Student: The target is an SH3 domain-containing protein from Rhodobacterales: MRITAAMVFLMLAGPVQAQRLAVPVDTSCPADSQAACAGAATVTGLNPQGDGFLAIRTGPGTRYKVIGKLYNGDEVTTYRSHGEWQAVRGRGVTGWVHGRWLDNHRP

The starting nanobody is: EVQLQASGGGLVQAGGSLRLSCAASRSISSFSYLGWYRQAPGKQRELVASIISSGRINYPDSVKGRFAISRDNAENTVYLQMNSLKPEDTAVYYCNTVGGADIEFWGQGTQVTVSS

Folding the sequences together gives this model.
Amino acid sequence: MRITAAMVFLMLAGPVQAQRLAVPVDTSCPADSQAACAGAATVTGLNPQGDGFLAIRTGPGTRYKVIGKLYNGDEVTTYRSHGEWQAVRGRGVTGWVHGRWLDNHRP
Amino acid sequence: EVQLQASGGGLVQAGGSLRLSCAASRSISSFSYLGWYRQAPGKQRELVASIISSGRINYPDSVKGRFAISRDNAENTVYLQMNSLKPEDTAVYYCNTVGGADIEFWGQGTQVTVSS
């Protein structure tokens, strides 16, 4: 099989399976950008005696499906926010989390 | 299943103080987030104080320096100390808890009325 099959996978604009996001996260940096297009933050404040995880959702709100979990001490890449919701990438999952659980924001 | 009950509201003159209490039906030591909110007639509910399990506290500028949130795990109670009250603080005050899965529990409110 030729390398062309691998390029077809790349041309699947937002693979349906990878597009579990109802609201997309722009993780690309414009080629002409001089500022960092992404930041970093740390997950904090979850209570292990409670549910113990931070839900990553397909969009910025509680109506959006959960697609991943984060835990205290996890480092995430942060992108744009929407209200109190923060677009992130953590533990190999890109999606939206409530920003109240993020601290130590850095460029 | 969590039940929350806010209490301690009342009528107070401007410049006065009140302490609100939020009692929980189970141990608050398991809660990740405890918040106080208020809603005046015709306005959206707004945050006035929050504390998370790590101890990080947040206040909006409108109440910073006048309001203080605290919790007492032994009493299963969250407090809101309100000082230097203004007529603009008149609202129904609510408490809530929420975890990282975004499941929220809200208490019934208590009315605070600040007369000039």

All structures and binding outcomes here are computed predictions, not measurements.

Student: Numbering sequentially along each chain, what does p.Ile52Leu do in the binder's CDR2?

Tutor: Predicted affinity is higher, and this becomes the current lead. Both side chains rest against target Gly45, while binder Ser30 loses its contact with target Gln49. Leucine branches farther from the backbone and may fit more easily, but the contacts don't explain the gain.

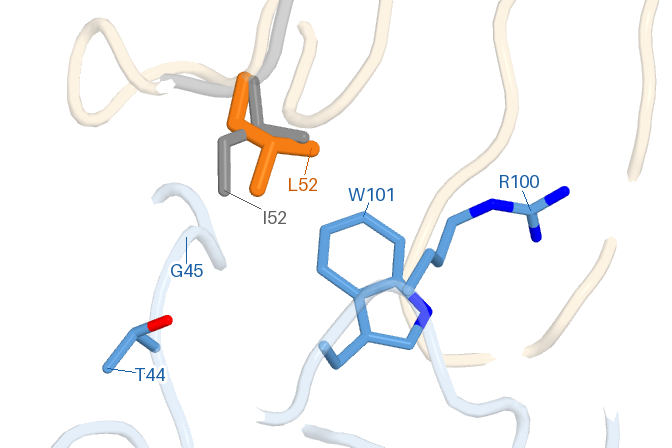
p.Ile52Leu near target Gly45 and Trp101, with the old side chain gray, the new one orange and target residues blue. Here and below, any dashes link polar atoms that lie close in one sampled model; some don't hold up in repeat predictions, and the text doesn't count them.

Student: What about p.Leu52His + p.Arg56Lys + p.Val98Asp + p.Gly99Ser?

Tutor: That scores far below the current lead, with no reliable binding arrangement. In the lead, binder Arg56 hydrogen-bonds to target Thr44 and the Arg100 backbone, and forms a salt bridge with Asp103. Lysine keeps the charge but has fewer bonding options. That could matter, though none of the four changes can be singled out.

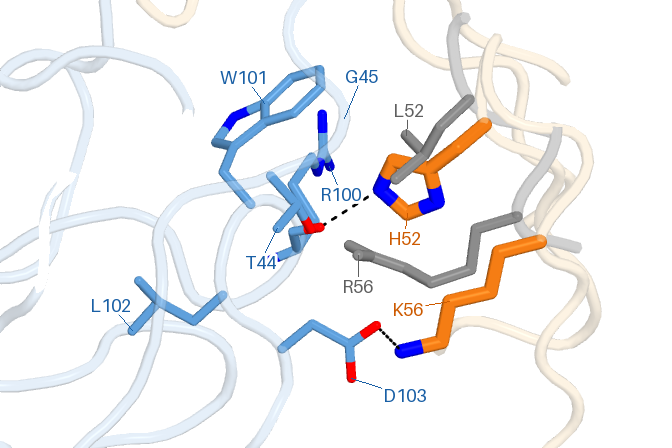
p.Arg56Lys and p.Leu52His near target Thr44, Gly45, Arg100 and Asp103.

Student: And p.Ser32Val, in CDR1?

Tutor: Predicted affinity is far lower, and the binder's position becomes uncertain. Serine sits against target Leu46 and Trp101 and hydrogen-bonds to the Asn47 backbone. Valine has no hydroxyl for that bond, and its branch may crowd the site.

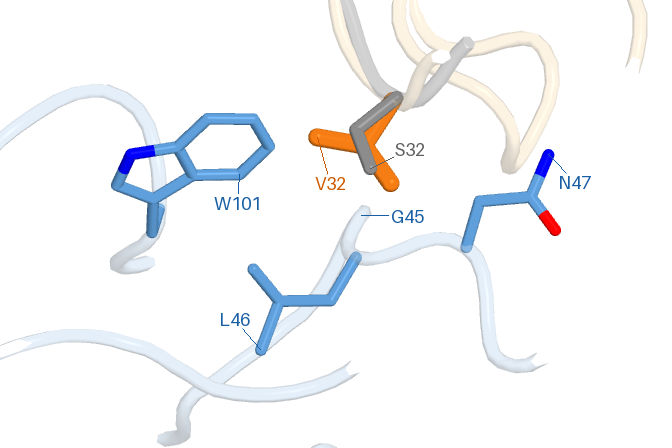
p.Ser32Val overlaid on the earlier pose, near target Leu46, Asn47 and Trp101.

Student: How does p.Phe31Met + p.Ser54Thr + p.Gly99Leu + p.Ala101Ser fare?

Tutor: It scores far below the lead, without a dependable pose. In the lead, binder Phe31 bonds through its backbone to target Asn47, and binder Ala101 lies against target Phe53. Binder Ser54 and Gly99 only graze the target. Added bulk or polarity could hurt, but this step cannot say where.

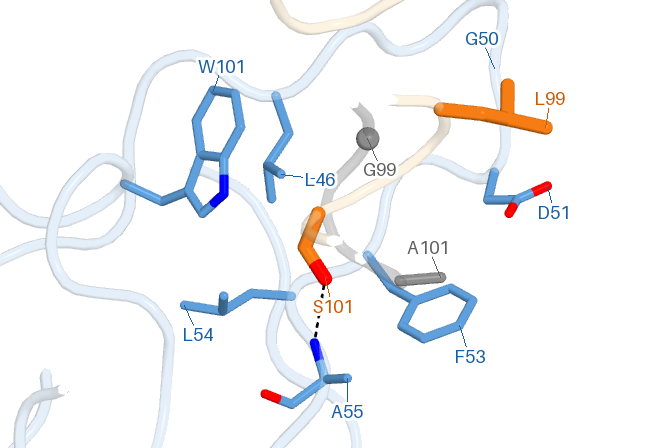
p.Ala101Ser and p.Gly99Leu near target Asp51, Phe53 and Trp101.

Student: What happens with p.Gly99Phe, in CDR3?

Tutor: Predicted affinity is much lower, and no convincing complex emerges. The glycine brushes target Asp51 and Trp101. Such light contact need not mean spare room, and a large nonpolar ring may be a poor neighbour for the aspartate.

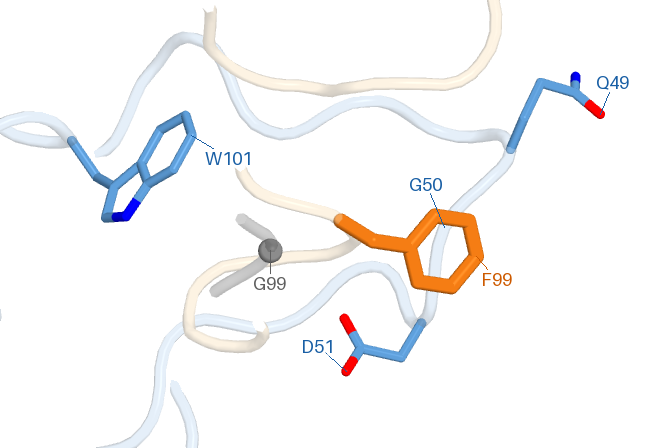
p.Gly99Phe near target Asp51 and Trp101.

Student: Next, p.Arg56Ser?

Tutor: It falls far below the lead's score, with no trustworthy placement. Serine is neutral and too short to span target Thr44, Arg100 and Asp103. Since this change comes alone, it suggests that the arginine's network is an anchor.

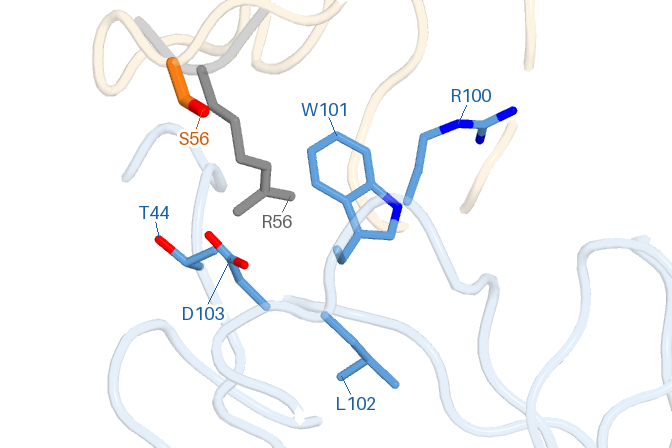
p.Arg56Ser near target Thr44, Arg100 and Asp103.

Student: What does p.Ser53Gln do in CDR2?

Tutor: Predicted affinity is far lower, leaving the pose unresolved. The serine hydrogen-bonds to the backbone of target Gly45 and Leu46 and touches Asn47. Glutamine can form hydrogen bonds too, but its polar end probably overshoots such close partners.

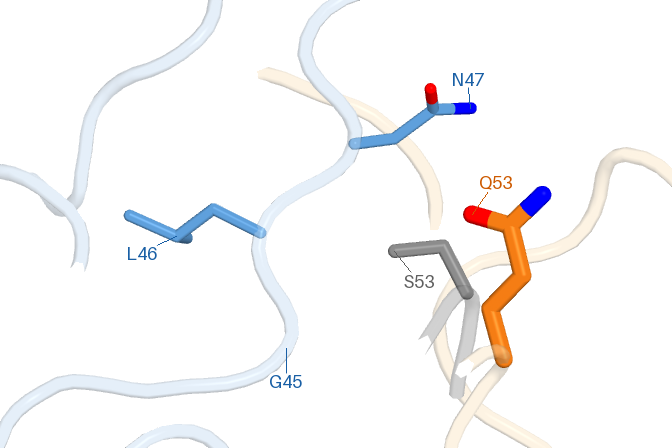
p.Ser53Gln near target Gly45, Leu46 and Asn47.

Student: And p.Gly99Leu by itself?

Tutor: This scores far below the lead and has no reliable pose. Like phenylalanine, leucine brings nonpolar bulk to a position beside target Asp51. It is harmful enough alone, so its three earlier companions remain unjudged.

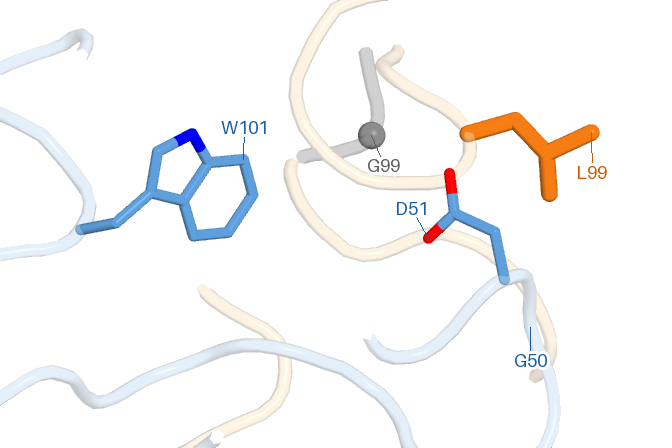
p.Gly99Leu overlaid on the earlier pose, near target Asp51 and Trp101.

Student: How about p.Ser53Gln + p.Arg56His + p.Ala101Tyr + p.Asp102Glu?

Tutor: Predicted affinity is much lower, with no clear docking arrangement. The set includes the glutamine that already scores poorly alone, and it removes the arginine that reaches target Asp103. Either might suffice, so we learn little about enlarging the two CDR3 residues near target Phe53 and Arg57.

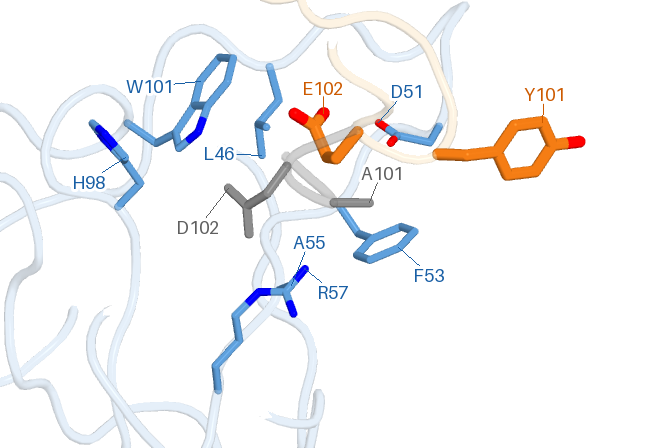
p.Asp102Glu and p.Ala101Tyr overlaid on the earlier pose, near target Phe53, Arg57 and His98.

Student: What does p.Asp102Glu do alone?

Tutor: It scores about level with the lead, which stays. Aspartate forms a salt bridge with target Arg57. The longer glutamate pairs with target Arg100 instead, hydrogen-bonds to Trp101 and touches His98, while still meeting Thr62 and Trp85. The exchange of partners appears roughly even.

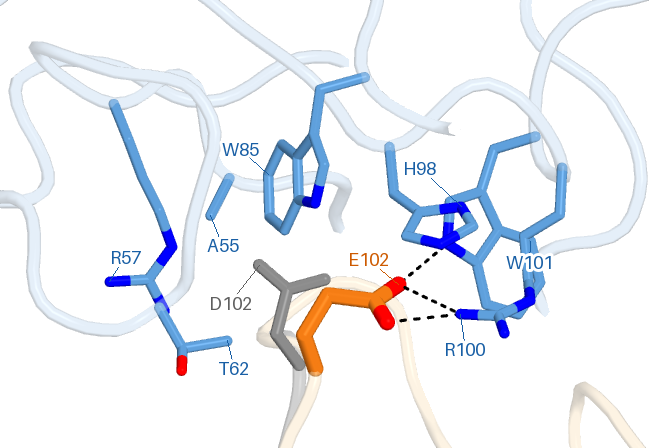
p.Asp102Glu near target Arg57, His98, Arg100 and Trp101.

Student: And p.Leu52Arg?

Tutor: Predicted affinity is far lower, and the binder finds no definite placement. A compact hydrophobic contact with target Gly45 is replaced by a long, charged side chain. Crowding, or repulsion from nearby target Arg100, could be responsible.

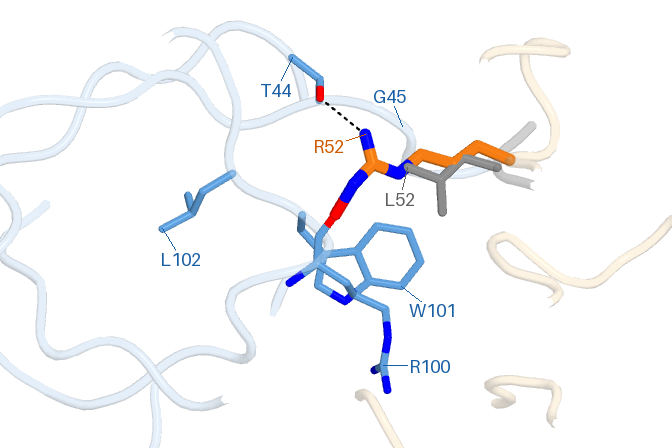
p.Leu52Arg near target Gly45, Arg100 and Trp101.

Student: How does p.Ser53Thr compare?

Tutor: It scores below the lead. Threonine still touches target Asn47, but the hydrogen bonds to the Gly45 and Leu46 backbone disappear. Having a hydroxyl is apparently not enough, as the extra methyl may stop it from pointing the same way.

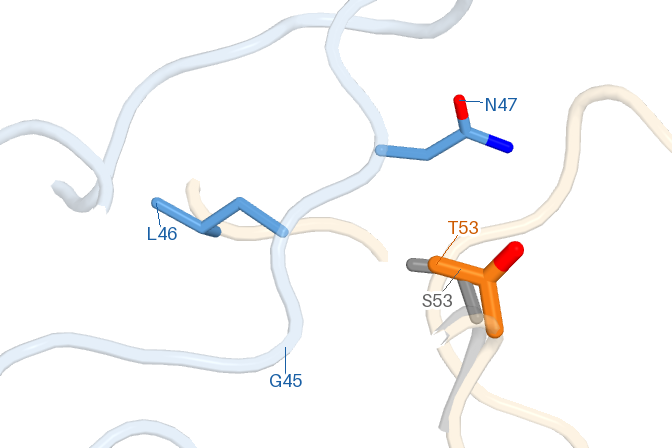
p.Ser53Thr near target Gly45, Leu46 and Asn47.

Student: What comes of p.Gly99Asn?

Tutor: Predicted affinity is higher, making this the current lead. Asparagine hydrogen-bonds to target Asp51, which glycine only brushed. Binder Asp102 switches from target Arg57 to Arg100 and bonds to Trp101. Binder Ser30 regains target Gln49, while binder Ala101 leaves target Phe53. Given leucine and phenylalanine, position 99 seems to accept a side chain if it offers the aspartate a polar partner.

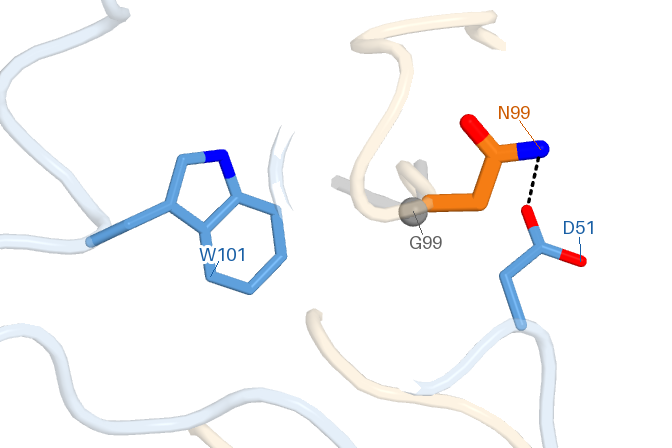
p.Gly99Asn near target Asp51 and Trp101.

Student: And p.Val98Asn, next door?

Tutor: That scores far below the new lead. Valine lies against target Arg100, whereas asparagine only skims it and Trp101. Binder Asp102 swaps its salt bridge back to target Arg57, and binder Ser53 loses its bond to target Leu46. In this background, the valine may help hold the neighbouring contacts in place.

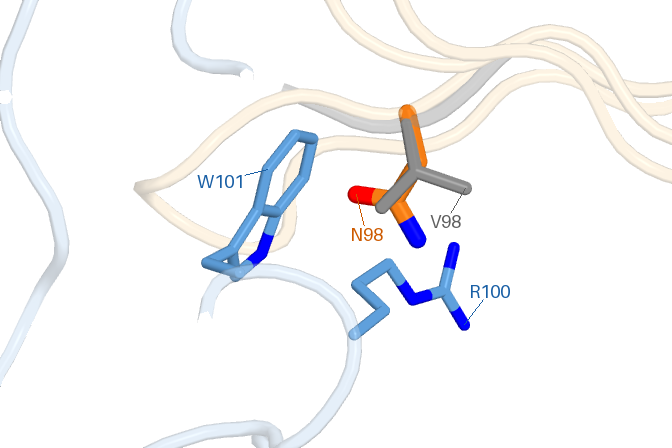
p.Val98Asn near target Arg100 and Trp101.

Student: What about p.Ser32Gly?

Tutor: Predicted affinity is lower. Glycine gives up the hydrogen bond to target Asn47 and the close fit against Leu46 and Trp101. Binder Phe31 and Ser53 also lose contacts with that asparagine. Together with the valine result, this suggests a need for both small size and a hydroxyl.

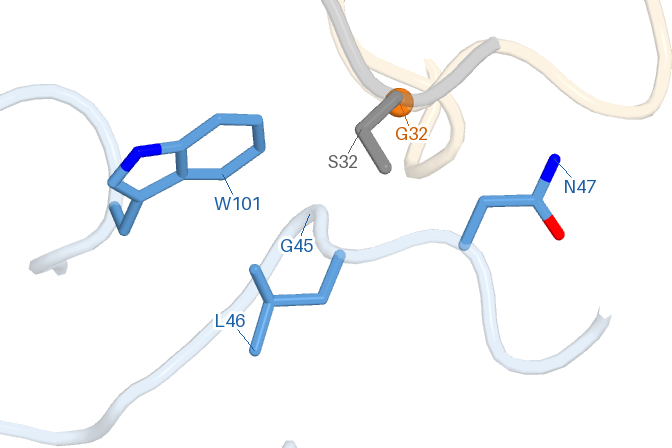
p.Ser32Gly near target Leu46, Asn47 and Trp101.

Student: How does p.Val98Lys do?

Tutor: It scores far below the lead, with no credible pose. Lysine brings a positive charge to where valine meets target Arg100, so repulsion is plausible, as is a poor fit for its length.

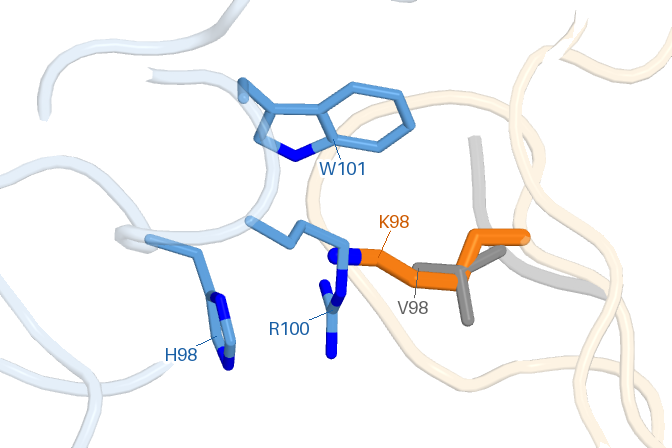
p.Val98Lys overlaid on the earlier pose, near target His98, Arg100 and Trp101.

Student: What is the result of p.Phe31Ile + p.Ser54Asn + p.Val98Asn + p.Asp102Glu?

Tutor: Predicted affinity is higher, and all four changes enter the current lead. Binder Ile31 keeps the backbone bond to target Asn47, though binder Ser30 loses its own. Binder Asn54 settles against target Gly45, and binder Ala101 regains target Phe53. Binder Glu102 retains the links to target Arg100, Trp101 and Trp85, adding Thr62 and His98.

Binder Asn98 still makes little contact and scores poorly alone, so its effect seems to depend on context. Perhaps the longer glutamate holds target Arg100 where aspartate lets go, but no single change can take the credit.

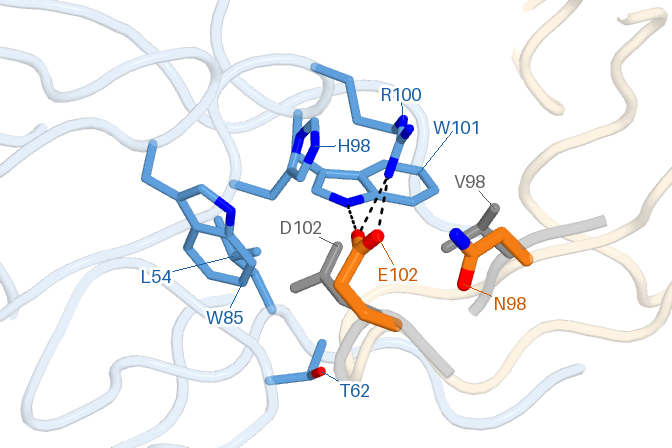
p.Asp102Glu and p.Val98Asn near target Trp85, His98, Arg100 and Trp101.

Student: And p.Tyr33Trp, in CDR1?

Tutor: It scores below the lead. Both rings lie against target Arg100 and Trp101, so the contacts don't account for the drop. The larger ring may simply fit less well.

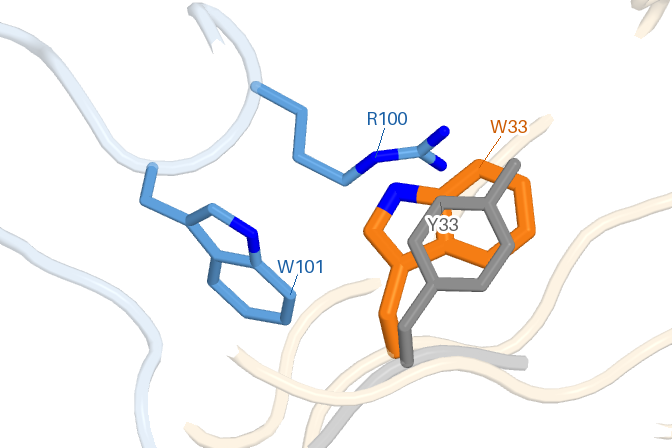
p.Tyr33Trp near target Arg100 and Trp101.

Student: What about p.Ile31Met + p.Ser53Lys + p.Asn54Gly + p.Asn98Gly?

Tutor: Predicted affinity is far lower, and the binder shifts. Its residues 31, 54 and 98 make no lasting contact, Lys53 lacks the bonds to target Gly45 and Leu46, and Asn99 loses target Asp51. New links, including binder Glu102 to target Arg57, apparently don't compensate. Losing Ser53 fits the earlier pattern, but the changes cannot be separated.

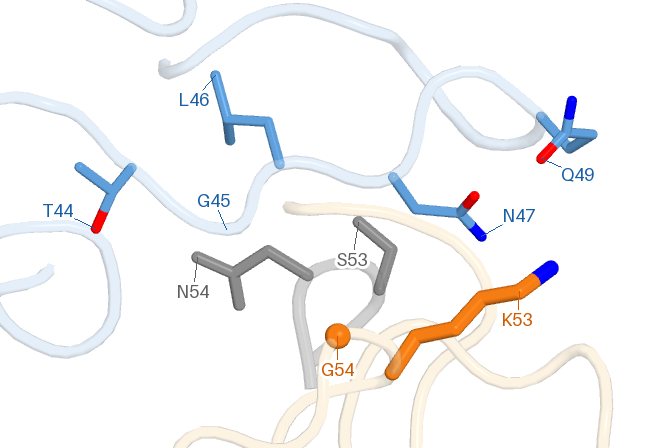
p.Ser53Lys and p.Asn54Gly near target Gly45, Leu46 and Asn47.

Student: Which design is best overall?

Tutor: The one carrying p.Phe31Ile + p.Ile52Leu + p.Ser54Asn + p.Val98Asn + p.Gly99Asn + p.Asp102Glu. Its predicted affinity is far higher than the start's, and its interface is modelled with confidence: EVQLQASGGGLVQAGGSLRLSCAASRSISSISYLGWYRQAPGKQRELVASILSNGRINYPDSVKGRFAISRDNAENTVYLQMNSLKPEDTAVYYCNTNNGAEIEFWGQGTQVTVSS

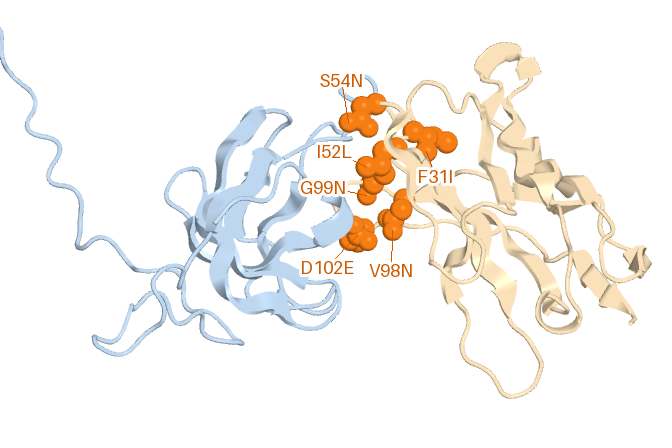
The final complex, with the target pale blue, the binder pale orange and the changed side chains as orange spheres.

Student: So what does this target want from a binder?

Tutor: Along the target's Gly45 to Asn47 loop, the predictions favor small hydroxyl groups that reach the backbone, at binder Ser32 and Ser53, with hydrophobic Leu52 alongside. Binder Arg56 supplies the length and charge to link target Thr44, Arg100 and Asp103, and binder Tyr33 suits target Arg100 and Trp101 better than tryptophan does.

In CDR3, they favor a polar Asn99 facing target Asp51 and either acid at 102, paired with a target arginine. Between them, binder Gly100 and Ala101 bond through their backbones to target Ala55 and Arg57.

They disfavor nonpolar bulk at binder position 99, positive charge at 52 or 98, and replacing either key serine or Arg56. Asparagine at 98 is favored only together with its accompanying changes.